# Designing an antibody Fv against a Paenibacillus DUF1048 protein

A glutamate sits on a helix in the middle of this site, a negative charge with a leucine and a methionine for neighbours. It belongs to the target, a DUF1048 domain-containing protein from Paenibacillus, of which the sequence here may be a single domain.

Target sequence: MTLRDIFEGKKKWRAHVARVKALPREYQTVYAEIQKYLFKAGPAEVTEGNDLLAGILDLFEEGAGMGKGVLEVTGRDVAAFCDDLIKESSL

Starting Fv: VH: DVQLVESGGGLVQPGGSRKLSCAASGFKFLFHGLHWVRQAPEMGLEWVAYILINNINKYYGDTVKGRFTISRDNPKNTLFLQMTSLRSEDTAMYYCARFRVPLQPNAPADDYWGQGTSVTVSS VL: NIMLTQSPSSLAVSAGERVTMSCKSTQSLLYYDNGNNYIAWYQQKPGQSPKLLIYWDSKRDSGVPDRFTGSGSGTDFTLTINSVQPEDLAVYYCHQGYGQQTFGGGTKLEIK

Folding the sequences together gives this model.
């Protein structure tokens, strides 16, 4: 691991956070709940694969751009939404 | 590289049915919505349908509502358009497209279109 | 539904001339969270798929020449080509992406 690897990781994290902060408020709230849910669930695929959170961010940006409410995108049961995505992403 | 490849077009009789496919590659298909857009000969672009992630978030243009169904097979990275009760005014080039405009003003857009598949509705 | 009306329907100009085309929306396209208008401009050259030129009313997509400029506010938007080149022969469409997607009817640009 080099100093360049450390800086590139911090840069990617700051870019990710900036994208989240650009979401409408209701999306930011649900995104935070999803982070908590995925972290608490603790599956190795989720903790190793920040890919799932990046994918959900992509999805949320698209839903917000289309003018959809966050629960239109996830459905009312956000935990079920996360569980379904975990299953589909592992295929 | 992002690719969208449409297929399934051709000649069909009025009142008939046809299912179009769009094979997608080069991006994480599961996390992105997709559109069908059509263009009649010598005419402008007309938005047809959109699907976000699952078969619940589907939206249709007024001219096709009730006759066309958009769907996706996420494991196969494939988008579909099932057309029924076809009319002569449905004759068009059908494009599969991915529109993604960032919410951050300085980020680049991700906007990709296929080459289209032609549907002709004629006796 | 939001409707987009483009004018003129066609025009022909000589290379090097400046052209302006209009797109009018039946509703405000201002996007409340970023202060920009949610409108885009597409170029479709003969025999090709549409290509994005401008998004968020004035932002050029990557690789789009500086001669293409988008502007406007509220319900009235324009695309300007400052010095038309022969390769700009195309039909230009405005597009709004909120909810029910809508394209304008297009403006056909021909080069004399």
């Amino acid at each position: 691991m080099t100093l360049r690897d450390i800086f590139e990781g911090k840069k990617k994290w700051r870019a990710h956070v900036a994208r989240v902060k650009a979401l409408p408020r209701e999306y930011q709230t649900v995104y935070a709940e999803i982070q908590k849910y995925l972290f608490k669930a603790g599956p190795a695929e989720v903790t190793e694969g920040n890919d799932l959170l990046a994918g959900i961010l992509d999805l949320f940006e698209e839903g917000a751009g289309m003018g959809k409410g966050v629960l239109e995108v996830t459905g009312r049961d956000v935990a079920a939404f996360c569980d379904d995505l975990i299953k589909e992403s592992s295929l | 590289d992002v690719q969208l490849v449409e297929s399934g077009g051709g000649l069909v009789q009025p009142g008939g049915s046809r299912k179009l496919s769009c094979a997608a590659s080069g991006f994480k298909f599961l996390f992105h919505g997709l559109h069908w857009v059509r263009q009649a000969p010598e005419m402008g672009l007309e938005w047809v349908a959109y699907i976000l992630i699952n078969n619940i978030n589907k939206y249709y243009g007024d001219t096709v509502k009730g006759r066309f169904t958009i769907s996706r097979d996420n494991p196969k990275n494939t988008l579909f358009l099932q057309m029924t009760s076809l009319r002569s005014e449905d004759t068009a080039m059908y494009y599969c497209a991915r529109f993604r405009v960032p919410l951050q003003p300085n980020a680049p857009a991700d906007d990709y279109w296929g080459q289209g598949t032609s549907v002709t509705v004629s006796s | 539904n939001i409707m987009l009306t483009q004018s003129p329907s066609s025009l022909a100009v000589s290379a090097g001339e400046r052209v302006t085309m209009s797109c009018k929306s039946t509703q405000s396209l201002l996007y409340y969270d970023n202060g920009n208008n949610y409108i885009a401009w597409y170029q479709q050259k003969p025999g090709q798929s549409p290509k994005l030129l401008i998004y968020w009313d004035s932002k050029r997509d990557s690789g789009v020449p500086d001669r293409f400029t988008g502007s406007g506010s509220g319900t009235d938007f324009t695309l300007t080509i400052n010095s038309v080149q022969p390769e700009d022969l195309a039909v230009y469409y405005c597009h709004q992406g909120y909810g029910q997607q809508t394209f304008g009817g297009g403006t056909k640009l021909e080069i004399k």

All structures and binding changes described here come from computation, with nothing measured at the bench.

The binder's heavy-chain residues are marked HC and its light-chain residues LC, numbered sequentially along each chain rather than by an antibody scheme. Residues with neither mark belong to the target, where the central glutamate is Glu62. Each round makes one replacement in the template, meaning the best design so far, and is judged against it.

## Round 1: HC Phe99→Asn

HC Phe99→Asn brings a large predicted loss. In the template this CDR-H3 phenylalanine only grazes Glu62, yet with asparagine the complex can no longer be modelled reliably. So light a contact does not explain the result. The ring may support the shape of the binding loops, which a small polar amide would do poorly. Phenylalanine stays.

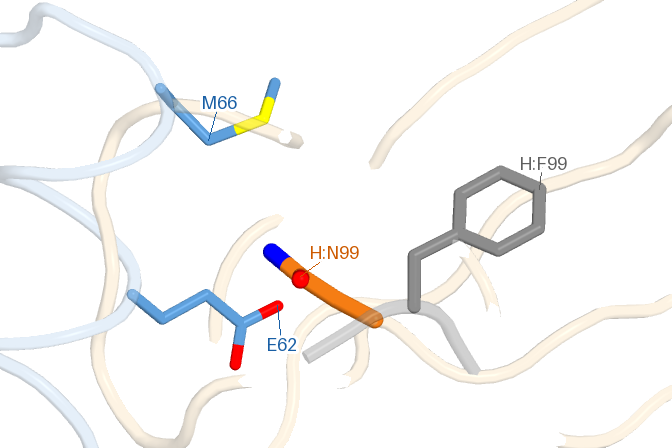
HC Phe99→Asn laid onto the template's pose near Glu62 and Met66, with the old side chain gray, the new one orange and target residues blue. Here and below, any dashes link polar atoms that lie close in one sampled model; the text counts only contacts that most of the models share.

## Round 2: HC Leu103→Arg

The predicted effect of HC Leu103→Arg is strongly negative. The CDR-H3 leucine rests against Ala22 and Leu23, where a target helix runs into a loop, while the arginine variant has no dependable binding pose. A charged group probably suits this nonpolar patch badly, particularly with the positive Arg19 close by. The replacement is dropped.

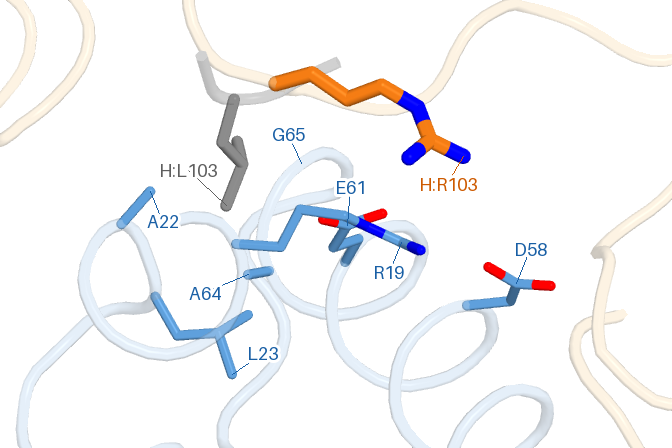
HC Leu103→Arg laid onto the template's pose, with Arg19, Ala22, Leu23 and Glu61 among the surrounding target residues.

## Round 3: HC Lys28→Leu

HC Lys28→Leu leaves predicted binding about where it was. The lysine, in CDR-H1, brushes Asp51, and leucine makes no lasting contact with the target. Although the original charges are complementary, their glancing encounter apparently contributes little. The template keeps its lysine.

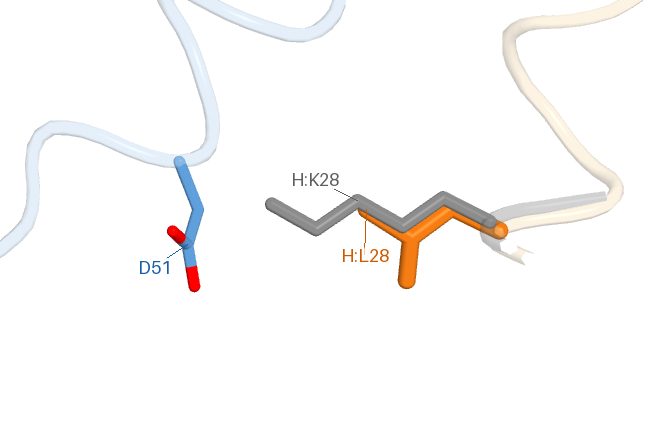
HC Lys28→Leu beside the target's Asp51.

## Round 4: LC Gly97→Asn

A predicted loss follows LC Gly97→Asn. Old and new residues alike, in CDR-L3, only skim Gly65 and Met66, and the differences appear elsewhere. The backbone hydrogen bond between LC Gly99 and Met66 disappears, as do the bond from LC Tyr31 to the Ala64 backbone and the contact of HC Leu52 with Glu62. Adding a side chain may distort the loop or shift how the Fv sits. Glycine is retained.

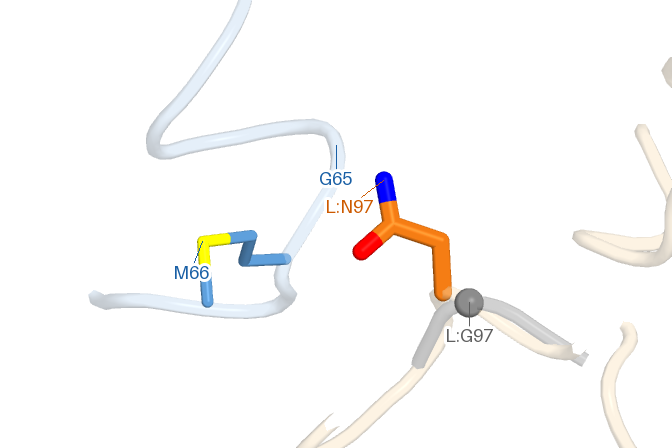
LC Gly97→Asn next to the target's Gly65 and Met66.

## Round 5: LC Tyr32→Phe

With LC Tyr32→Phe, the predicted effect is neutral. Neither ring at this CDR-L1 position stays in contact with the target, so removing the hydroxyl costs no interaction across the interface and creates none. The template is unchanged.

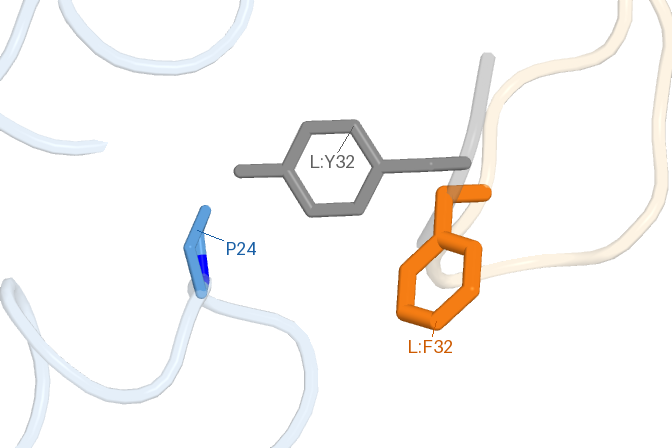
LC Tyr32→Phe, shown with the target's Pro24.

## Round 6: HC Leu30→Lys

For HC Leu30→Lys the predicted effect is negative. The CDR-H1 leucine lies against Leu85 and Glu88 in the target's last helix. Lysine still leans on Glu88 and forms hydrogen bonds to the backbone of both residues, but it gives up the nonpolar packing with Leu85. HC Leu52 also loses touch with Glu62. The new polar bonds seem a poor trade for leucine-to-leucine contact, and the replacement is set aside.

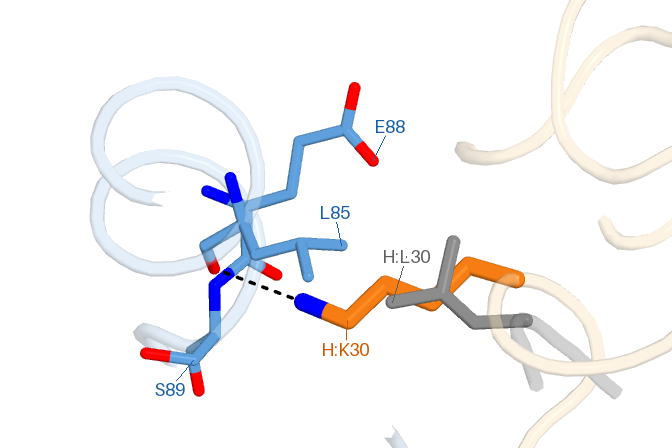
HC Leu30→Lys alongside Leu85, Glu88 and Ser89 of the target.

## Round 7: HC Leu103→Trp

HC Leu103→Trp produces neither a predicted gain nor a loss. Where leucine meets Ala22 and Leu23, tryptophan lets go of Leu23, spreads across Ala22, Pro24, Glu61, Ala64 and Gly65, and hydrogen-bonds to the Ala22 backbone. There is evidently room for bulk, which suggests that arginine's difficulty was its charge. The broader footprint brings no advantage, however, and leucine remains.

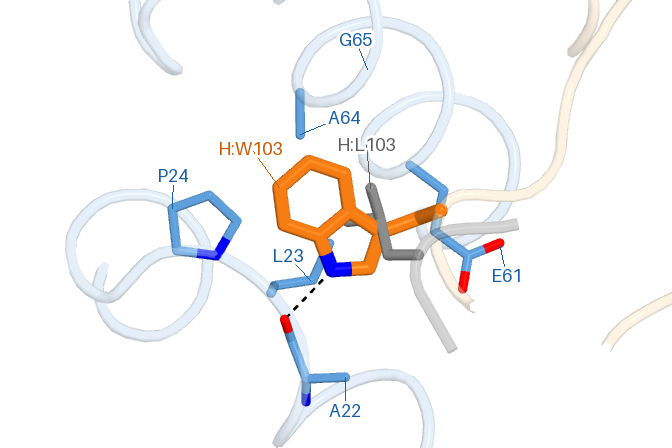
HC Leu103→Trp among the target's Ala22, Leu23, Pro24, Glu61, Ala64 and Gly65.

## Round 8: HC Leu30→Glu

The predicted loss from HC Leu30→Glu is large. Leucine's fit against Leu85 and Glu88 gives way to a complex with no trustworthy arrangement. Like lysine, glutamate puts a charge where a hydrophobic side chain sat, and it would also be repelled by Glu88, which may be why it fares worse still. The template keeps HC Leu30.

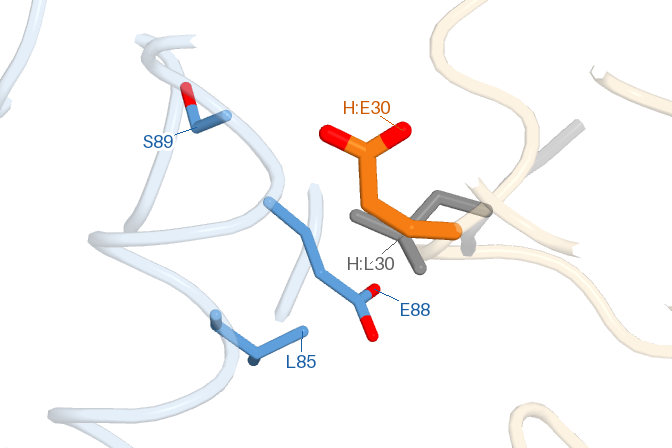
HC Leu30→Glu, drawn with the target's Leu85, Glu88 and Ser89.

## Round 9: LC Gly97→Val

LC Gly97→Val has a negative predicted effect. Valine makes the same faint contact with Gly65 and Met66 as glycine, but CDR-H3 is disturbed: HC Arg100 loses its salt bridge to Glu61 and moves away from Arg19, and HC Leu103 leaves Ala22. Since both a polar and a nonpolar side chain do harm, this position probably needs glycine's small size or backbone freedom. Valine is not adopted.

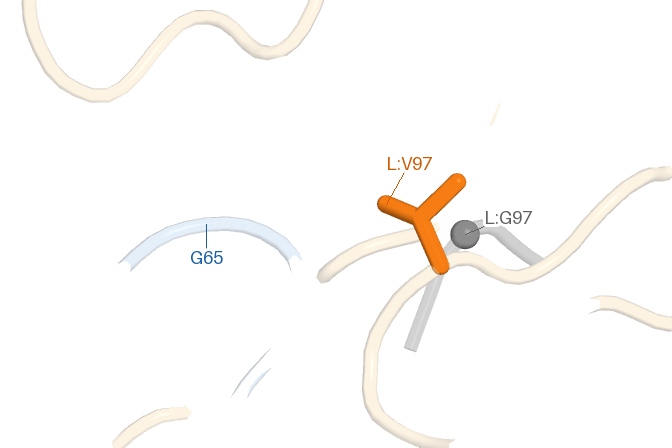
LC Gly97→Val near the target's Gly65.

## Round 10: HC Tyr50→Lys

HC Tyr50→Lys carries a heavy predicted loss. This CDR-H2 tyrosine hydrogen-bonds to Glu62 while lying against Met66, and with lysine no convincing complex emerges. Lysine could in principle pair with the glutamate, but a flexible charged chain is probably no substitute for a rigid ring that both positions a hydroxyl and covers the methionine. Tyrosine is kept.

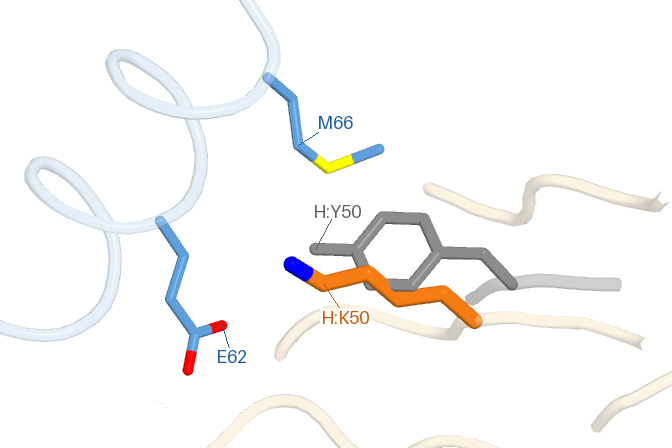
HC Tyr50→Lys with the target's Glu62 and Met66.

## Round 11: HC His32→Ser

HC His32→Ser yields a predicted gain. The CDR-H1 histidine presses against Asp58, whereas serine only lightly meets Leu59 and Glu62. Its neighbours pick up contacts, with HC Leu30 reaching Ser89 and HC Phe31 reaching Leu59, and HC Arg100 no longer sits close to the like-charged Arg19. The smaller side chain plausibly lets the loop settle more snugly onto the helices. This variant becomes the template.

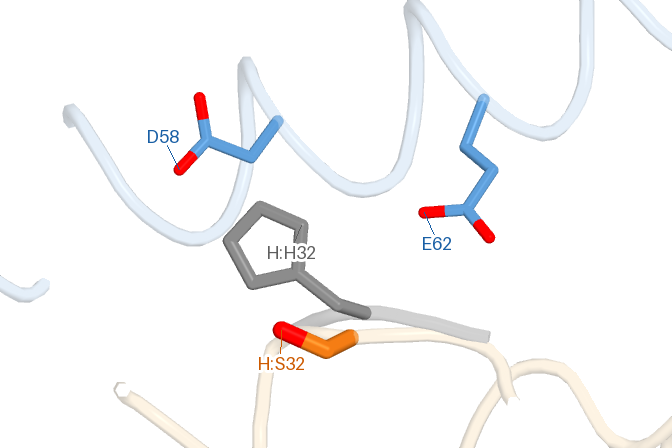
HC His32→Ser near the target's Asp58 and Glu62.

## Round 12: HC Gly33→Arg

The predicted effect of HC Gly33→Arg is sharply negative. Glycine, in CDR-H1, hydrogen-bonds to Glu62 through its backbone, while the arginine variant cannot be placed on the target with confidence. That bond requires a close approach, and a long side chain probably obstructs it despite carrying the complementary charge. The template stays as it is.

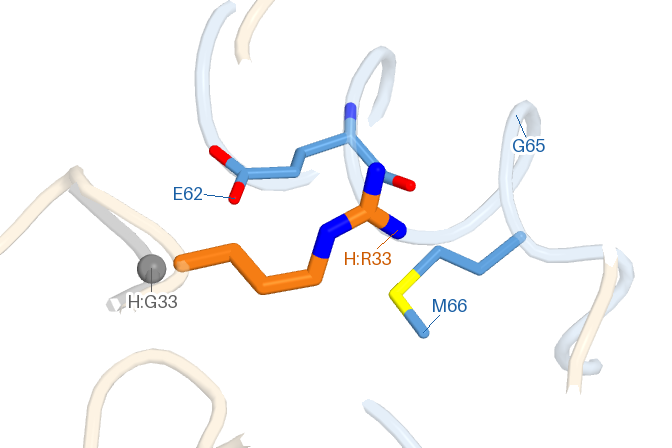
HC Gly33→Arg laid onto the template's pose, beside the target's Glu62, Gly65 and Met66.

## Round 13: HC Ile53→His

For HC Ile53→His, the predicted effect is positive. In the template, the CDR-H2 isoleucine sits against Leu59, Phe81 and Leu85. Histidine holds on to Leu59 and Phe81 but no longer reaches Leu85, so the contacts alone do not account for the gain. A flat ring may simply fit better beside Phe81 than a branched chain does. Histidine joins HC Ser32 in the new template.

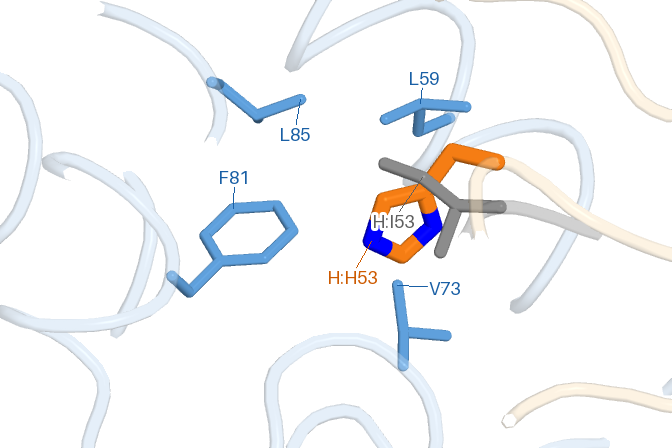
HC Ile53→His among the target's Leu59, Val73, Phe81 and Leu85.

## Round 14: HC Asn57→Asp

HC Asn57→Asp comes out as a predicted loss. The CDR-H2 asparagine hydrogen-bonds to the backbone of Glu72, whereas aspartate makes only marginal contact with Glu72 and Val73. The side chains are nearly the same shape, but aspartate lacks the amide's hydrogen-bond donor and brings a negative charge to an acidic residue. Either could explain the result. Asparagine stays in place.

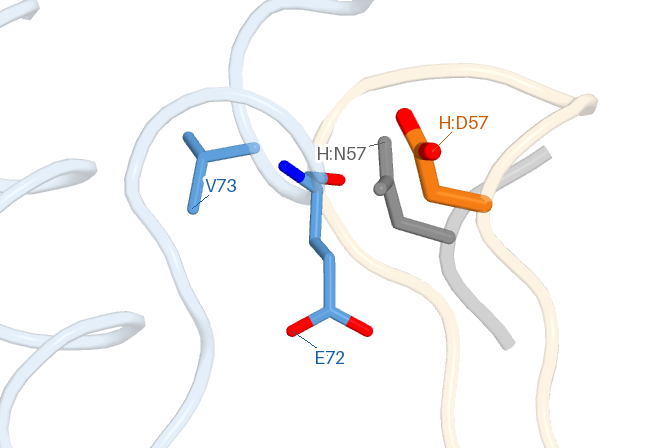
HC Asn57→Asp next to the target's Glu72 and Val73.

## Round 15: HC Phe31→Leu

A large predicted loss accompanies HC Phe31→Leu. The CDR-H1 phenylalanine spans Leu52, Gly55, Leu59 and Leu85, while leucine reaches only Gly55 and Leu85. Farther off, the framework residue HC Asn74 loses its hydrogen bond to Glu88 and LC Tyr98 leaves Gly67, although HC Tyr59 gains contact with Met66. Having no side chain, Gly55 probably leaves a hollow among the leucines that a broad ring fills better. Phenylalanine is retained.

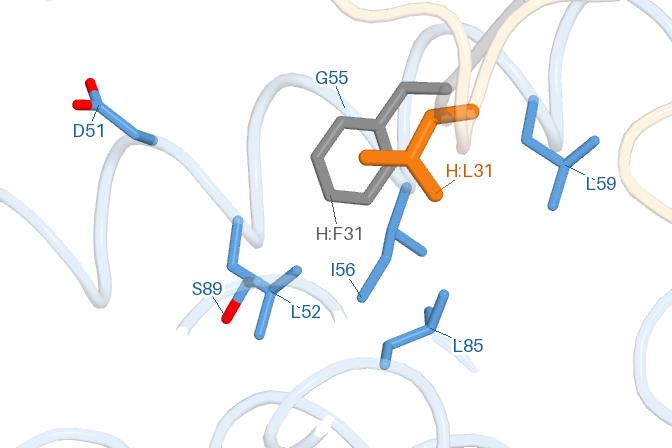
HC Phe31→Leu, with Leu52, Gly55, Leu59 and Leu85 among the target residues around it.

## Round 16: HC Gln104→Ile

Predicted binding is essentially unchanged by HC Gln104→Ile. The CDR-H3 glutamine rests on Ala18 and Arg19, and isoleucine keeps those contacts while adding Ala22. This position seems to accept polar and nonpolar side chains about equally. The replacement is not carried forward.

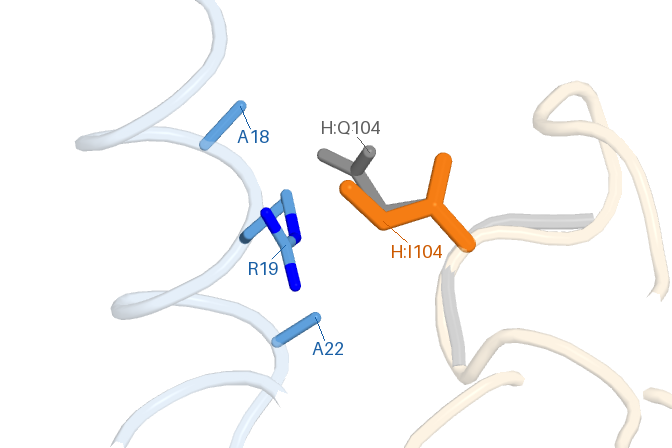
HC Gln104→Ile beside the target's Ala18, Arg19 and Ala22.

## The final design

The best design overall carries HC His32→Ser + HC Ile53→His. It shows a large predicted gain over the starting Fv, and its interface is modelled with confidence.

Final Fv: VH: DVQLVESGGGLVQPGGSRKLSCAASGFKFLFSGLHWVRQAPEMGLEWVAYILHNNINKYYGDTVKGRFTISRDNPKNTLFLQMTSLRSEDTAMYYCARFRVPLQPNAPADDYWGQGTSVTVSS VL: NIMLTQSPSSLAVSAGERVTMSCKSTQSLLYYDNGNNYIAWYQQKPGQSPKLLIYWDSKRDSGVPDRFTGSGSGTDFTLTINSVQPEDLAVYYCHQGYGQQTFGGGTKLEIK

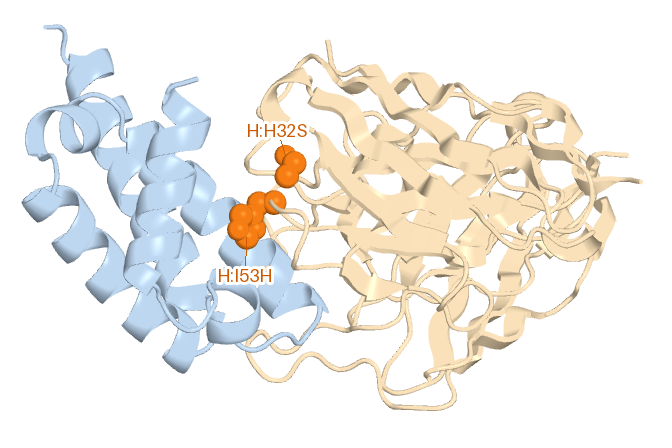
The whole final complex, with the target pale blue, the binder pale orange and the side chains that differ from the start as orange spheres.

## What this target wants from a binder

The predictions favor close, uncharged partners for Glu62: the backbone of HC Gly33, and HC Tyr50, which also covers Met66. On the hydrophobic surface around Leu59, Phe81 and Leu85, they favor leucine at HC 30, a broad aromatic ring at HC 31 and histidine over isoleucine at HC 53. A small serine at HC 32 appears to help CDR-H1 fit.

Around this core, the predictions prefer an amide at HC 57 for the Glu72 backbone and an uncharged, hydrophobic side chain at HC 103. They also favor keeping HC Phe99 and LC Gly97, whose roles may be structural. HC Leu52, the salt bridge from HC Arg100 to Glu61 and the backbone bond from LC Gly99 to Met66 contribute to the modelled interface, though none is tested directly. HC 28, HC 104 and LC 32 tolerate the replacements tried.

The main thing to avoid is a new charge within the interface. Acidic as the site is, every added lysine or arginine gives a predicted loss, as does every added acid. Extra contacts are no guarantee of a predicted gain either, and fit appears to count for more than footprint.